Engineer: What surface of the target does the binder cover?

Analyst: A largely helical patch of nonpolar and charged side chains on the mu 1 subunit of adaptor related protein complex 2. The binder is a nanobody, numbered sequentially along its chain. All structures and outcomes here come from computation, not measurement.

Engineer: The target sequence is: MIGGLFIYNHKGEVLISRVYRDDIGRNAVDAFRVNVIHARQQVRSPVTNIARTSFFHVKRSNIWLAAVTKQNVNAAMVFEFLYKMCDVMAAYFGKISEENIKNNFVLIYELLDGEAGGLARQRA

The starting nanobody, our first baseline, is: EVQLVESGGGLVQPGGSLRLSCAASGFTSDIYITAWFRQAPGKEREGVSGIFPIINRTYYADSVKGRFTISSDNAKNTVYLQMNSLRPEDTAVYYCARIEKKIREKLTVDAYDYWGKGTLVTVSS

Here is the predicted structure of the unmutated complex.
Amino acid sequence: MIGGLFIYNHKGEVLISRVYRDDIGRNAVDAFRVNVIHARQQVRSPVTNIARTSFFHVKRSNIWLAAVTKQNVNAAMVFEFLYKMCDVMAAYFGKISEENIKNNFVLIYELLDGEAGGLARQRA
Amino acid sequence: EVQLVESGGGLVQPGGSLRLSCAASGFTSDIYITAWFRQAPGKEREGVSGIFPIINRTYYADSVKGRFTISSDNAKNTVYLQMNSLRPEDTAVYYCARIEKKIREKLTVDAYDYWGKGTLVTVSS
């Protein structure tokens, strides 16, 4: 089960924050920003483990999507969810950009909390 | 090959009800809107109702809100339009349509890529 999902801009500021489990806190959000977004060397792996926390990420343009968990999960299912998120956003408003995300918060939270998205998160 | 097939049209008295069905086949994407449009004689085709199943979001033209209900049965790849409290001005050919790109245009005719052949609804005494 995914503990949370975060969307960051290019500066590492959080645009979307959805926490599903209470074991995911501010430390996880900050850890991804420092260790992936602001890494001295470009992180090439889509999976990052920091302090017993796993981060699964995709990048589209200058936007980062990260699924975060402290539990064992099926990585393929997590990426399927992240890709589906990207595909729906792109179909709905085109370019995945900070401006488009800010203008469509209602759609994005509906997707994160929707039954289809919920099933993917639970089964991961 | 993709196909949309409407059914359920017919003759009904004012105040009556009809249920339209749109069966989809051959489509592979689950990111789409299915919508109903209608065209009355001498008028332009207009949007009636739409559904975006992946987030279970529905859309209605103001003229049908409270009277029409759209729903989907994803297992059967079928979208339904329940039409209640029908009026003579609801008389039209009803078309099922589907869009898989630029889905921001929920009820705009020009945005839809795939169309059924239509089913006639006549509301008359």

Each step changes the baseline, the best design so far. What does I54S in CDR2 do?

Analyst: Predicted affinity decreases. The binder's Ile54 rests against the target's Lys84, whereas with serine no reliable binding mode emerges. A small polar side chain probably cannot supply the same nonpolar contact with the lysine's hydrocarbon stem. Isoleucine stays.

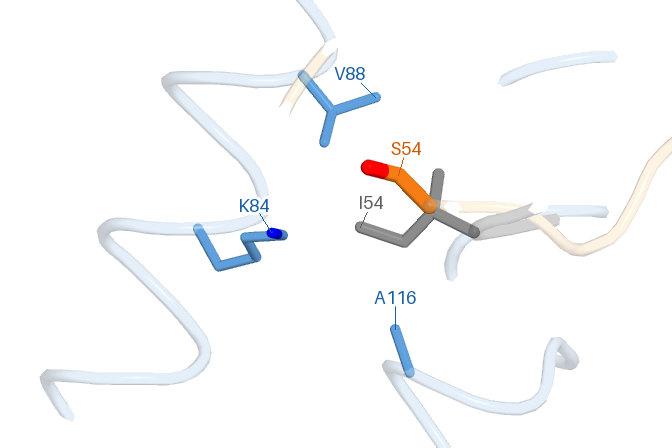
I54S near the target's Lys84, Val88 and Ala116, with the old side chain gray, the new one orange and target residues blue. Dashes in these pictures mark polar contacts in a single prediction; a bond that most other predictions lack is treated as absent in the text.

Engineer: What about I103P in CDR3?

Analyst: It is predicted to destabilize the complex severely. The binder's Ile103 makes a backbone hydrogen bond with the target's Ala91 and lies against Ala91 and Tyr92. The proline variant has no dependable placement. Proline lacks an amide hydrogen and restricts the backbone, either of which could upset this pairing, so we keep the baseline.

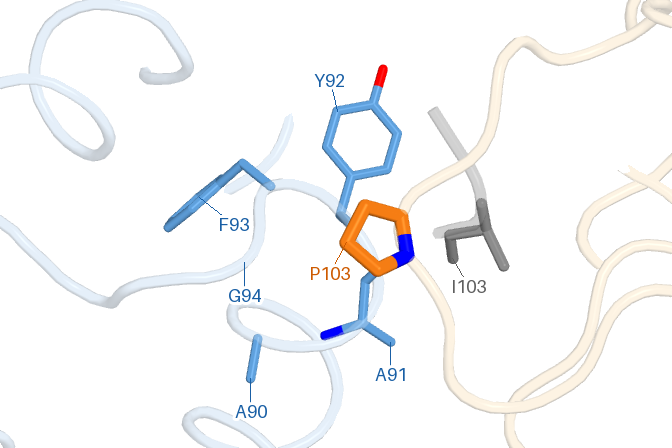
I103P laid onto the earlier design's pose, beside target residues Ala90 through Gly94.

Engineer: And R104K, next door?

Analyst: That is expected to help. The binder's Arg104 leans on the target's Tyr92 alone. Lysine contacts both Tyr92 and Phe93 and forms a backbone hydrogen bond with Tyr92, while the binder's Ile103 gains one to Tyr92 too. The charge is unchanged, so the slimmer tip may let the loop settle closer. R104K joins the baseline.

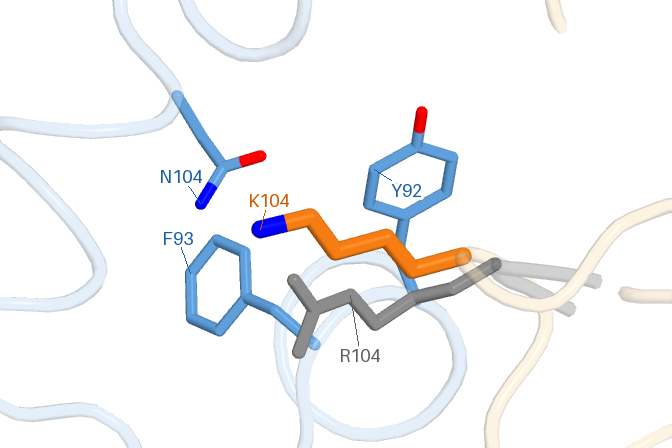
R104K with the target's Tyr92, Phe93 and Asn104.

Engineer: How does D30E in CDR1 fare?

Analyst: Predicted affinity goes down. The binder's Asp30 forms a salt bridge with the target's Lys84, but glutamate only grazes that lysine. Its extra methylene probably puts the charge out of position. The binder's Ile54 picks up contact with the target's Val88, evidently without making up the difference. Aspartate remains.

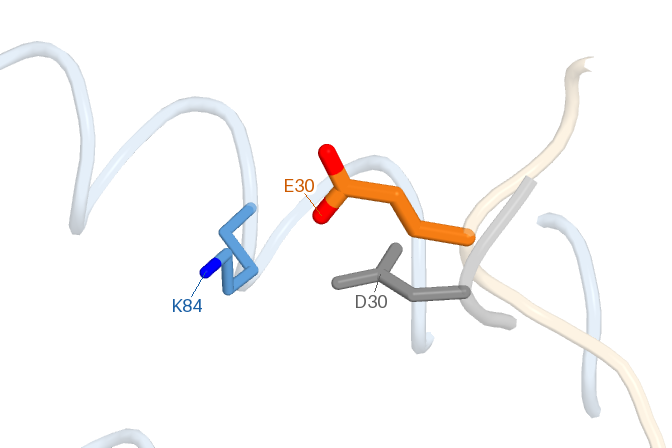
D30E beside the target's Lys84.

Engineer: What happens with I31W, in the same loop?

Analyst: It is expected to hurt badly. In the baseline, the binder's Ile31 nestles against the target's Asp87 and Val88. With tryptophan, the nanobody cannot be placed with any certainty. The double ring may be too bulky to sit against this helix, and the replacement is dropped.

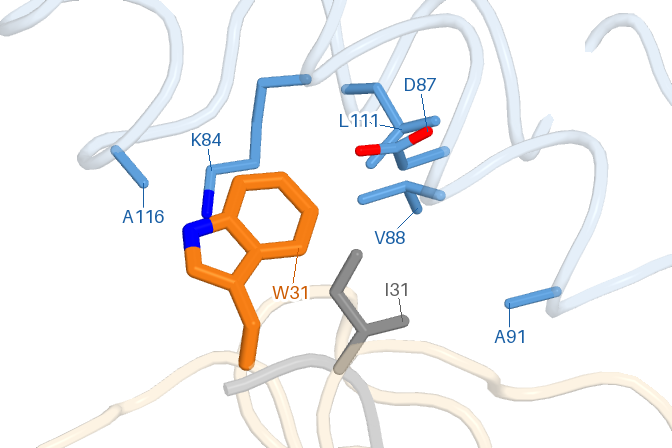
I31W among the target's Lys84, Asp87, Val88, Ala91, Leu111 and Ala116.

Engineer: What does D30S give?

Analyst: A large decrease in predicted affinity. Serine has no charge with which to reproduce the salt bridge from the binder's Asp30 to the target's Lys84, and the whole arrangement becomes uncertain. Losing that pair plausibly contributes, though it may not explain the size of the drop. The baseline stands.

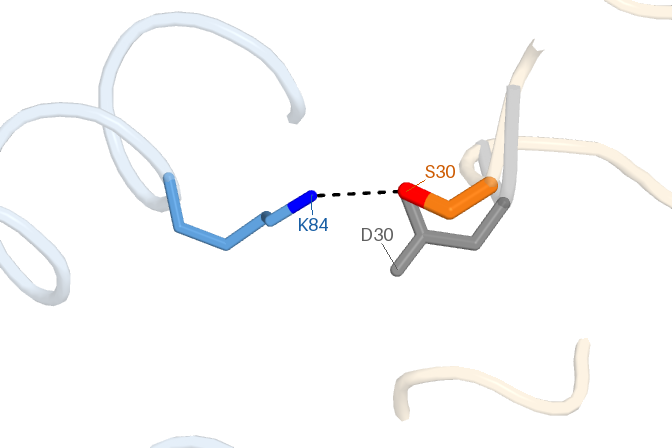
D30S next to the target's Lys84.

Engineer: And Y59L in CDR2?

Analyst: This replacement is predicted to destabilize the complex greatly. The binder's Tyr59 has no consistent contact with the target, yet leucine leaves the binding mode unresolved. The contacts don't explain that. The ring might support neighboring binder residues, but this is conjecture. Tyrosine is retained.

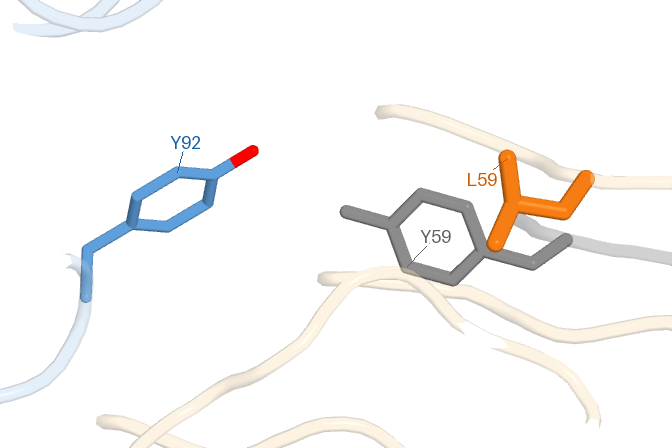
Y59L shown with the target's Tyr92.

Engineer: What comes of I31S?

Analyst: Predicted affinity falls sharply. The binder's Ile31 offers a branched nonpolar surface to the target's Asp87 and Val88. Serine removes most of it, and no trustworthy complex results. Taken with tryptophan, this suggests that the site needs filling, but with the right shape. Ile31 stays.

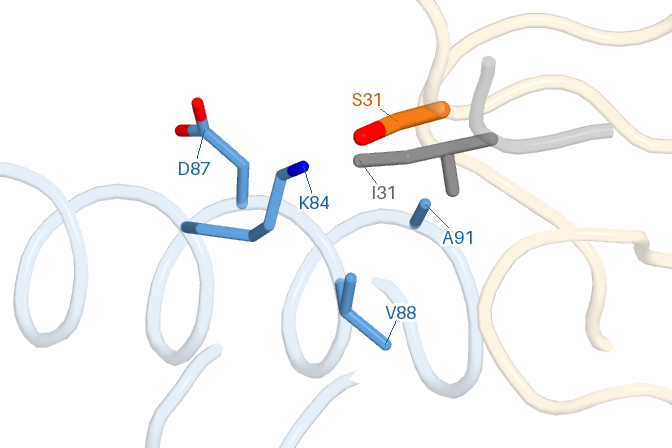
I31S facing the target's Lys84, Asp87, Val88 and Ala91.

Engineer: How about R57T in CDR2?

Analyst: Predicted affinity increases. The binder's Arg57 has a salt bridge with the target's Glu110, which threonine hardly reaches, so the contacts alone don't account for the gain. One possibility is that the bridge repays too little of the cost of immobilizing a long side chain and stripping water from two charges. R57T is carried forward alongside R104K.

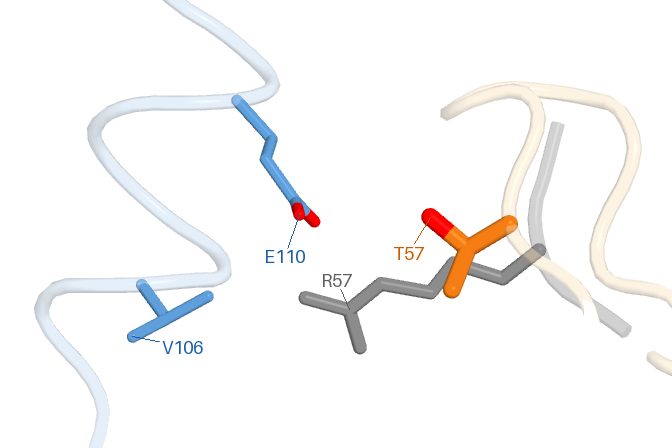
R57T near the target's Val106 and Glu110.

Engineer: What is the effect of I103L?

Analyst: It is predicted to stabilize the complex. Like isoleucine, the binder's Leu103 lies against the target's Ala91 and Tyr92 and makes backbone hydrogen bonds with both. Elsewhere, the binder's Ile31 gains contact with the target's Lys84. Moving the branch one carbon away from the backbone may ease the fit while preserving nonpolar bulk. The baseline now includes I103L.

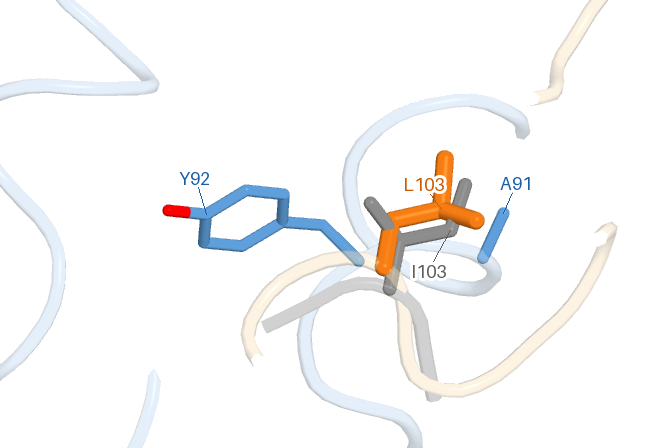
I103L against the target's Ala91 and Tyr92.

Engineer: And L103D at that position?

Analyst: Expect it to hurt a great deal. The binder's Leu103 provides both backbone bonding and side-chain packing at the target's Ala91 and Tyr92, while the aspartate variant finds no convincing fit. Aspartate resembles leucine in outline, but putting its charge against a methyl group and an aromatic ring is probably costly. We keep leucine.

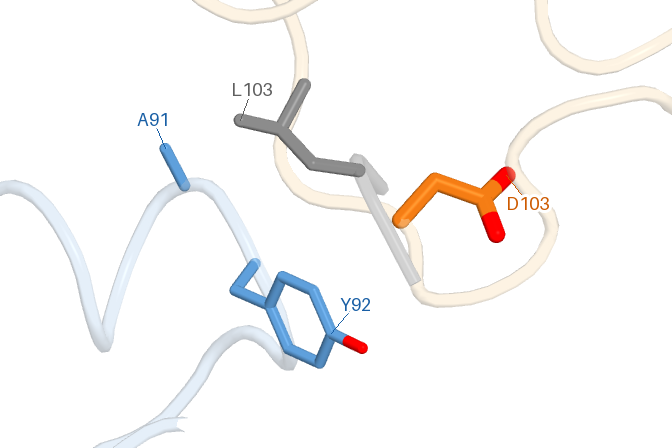
L103D laid onto the earlier design's pose, with the target's Ala91 and Tyr92.

Engineer: Where does D30M leave us?

Analyst: With a decrease in predicted affinity. The binder's Asp30 pairs with the target's Lys84, whereas methionine makes no lasting target contact, and the binder's Ile31 loses its hold on Lys84 as well. All three replacements at position 30 give up the salt bridge, which suggests it matters, although the contacts don't say why serine costs the most. Asp30 is kept.

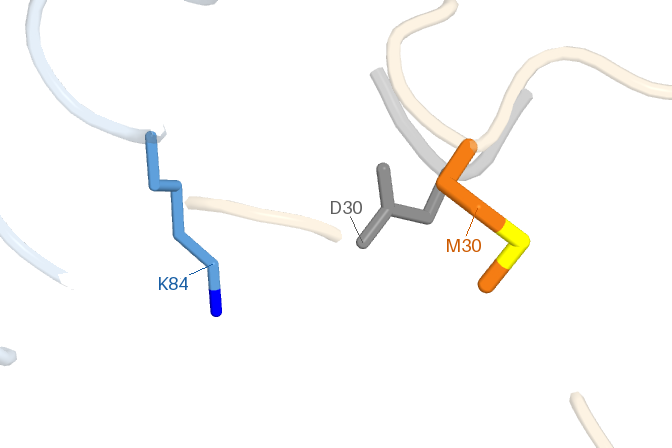
D30M alongside the target's Lys84.

Engineer: What does K104G do in CDR3?

Analyst: It is predicted to destabilize the complex substantially. Glycine preserves the backbone hydrogen bond to the target's Tyr92, but the packing of the binder's Lys104 on Tyr92 and Phe93 disappears. So that bond appears insufficient without a side chain lying along the aromatic residues. Glycine may also loosen the loop. Lysine remains in the baseline.

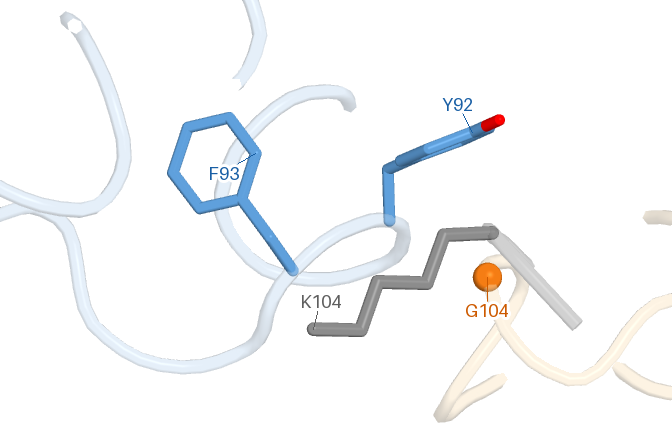
K104G with the target's Tyr92 and Phe93.

Engineer: How does I31Y turn out?

Analyst: Predicted affinity drops steeply. The binder's Ile31 now touches the target's Lys84, Asp87 and Val88, and tyrosine yields no well-defined complex. With both large aromatics and small serine faring poorly, a snug site for a medium-sized aliphatic residue is the likely reading. The baseline is unchanged.

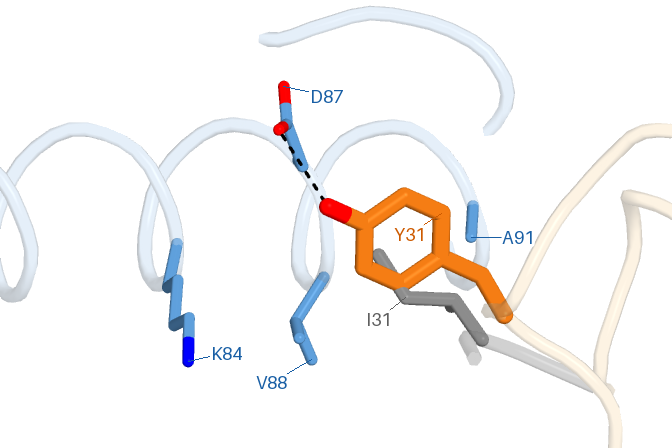
I31Y among the target's Lys84, Asp87, Val88 and Ala91.

Engineer: And I54W in CDR2?

Analyst: That one is expected to hurt. The binder's Ile54 sits against the target's Lys84 and Val88 in this baseline. Tryptophan keeps both contacts and also reaches the target's Leu111, so lost contacts are not the explanation. Since serine is also unfavorable, isoleucine may offer enough nonpolar surface without crowding its neighbors. It stays.

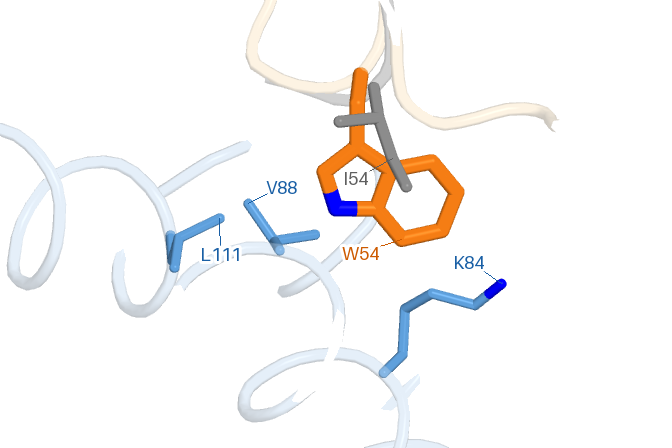
I54W beside the target's Lys84, Val88 and Leu111.

Engineer: Which design is best overall?

Analyst: The one carrying R57T, I103L and R104K. Its predicted affinity is far higher than the starting nanobody's, and its interface is modelled with confidence.

Its sequence is: EVQLVESGGGLVQPGGSLRLSCAASGFTSDIYITAWFRQAPGKEREGVSGIFPIINTTYYADSVKGRFTISSDNAKNTVYLQMNSLRPEDTAVYYCARIEKKLKEKLTVDAYDYWGKGTLVTVSS

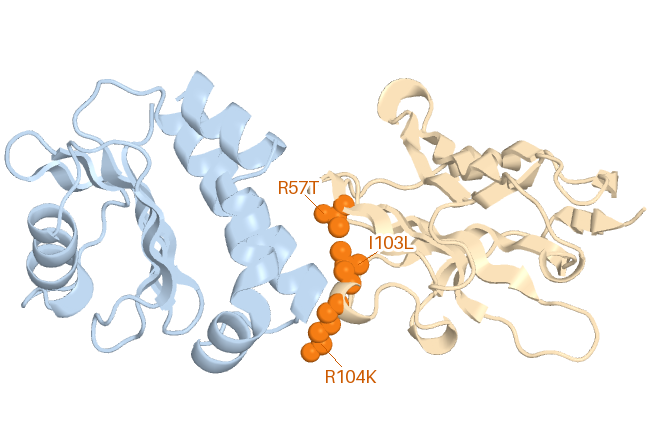
The whole final complex, with the target pale blue, the binder pale orange and the side chains that differ from the start as orange spheres.

Engineer: So what does this target want from a binder?

Analyst: The predictions favor a CDR3 that pairs backbone to backbone with the target's Ala91 and Tyr92, through binder residues 102 to 104. Side chains matter there too: nonpolar leucine at 103 against Ala91 and Tyr92, and long, slender lysine at 104 along Tyr92 and Phe93.

Around the target's Lys84, Asp87 and Val88, they favor a short acidic residue, the binder's Asp30, to meet the lysine, with medium-sized nonpolar isoleucines at 31 and 54. The binder's Phe52 and Ile55 also cover the target's Tyr92 and Leu111, respectively, though neither is varied here. Threonine is preferred to arginine at binder position 57, so a salt bridge to the target's Glu110 appears dispensable, while the binder's Tyr59 is worth keeping despite having no steady contact.

On the binder, the predictions argue against large aromatics or serine at 31 and 54, lengthening or neutralizing Asp30, proline or aspartate at 103, and removing the side chain at 104.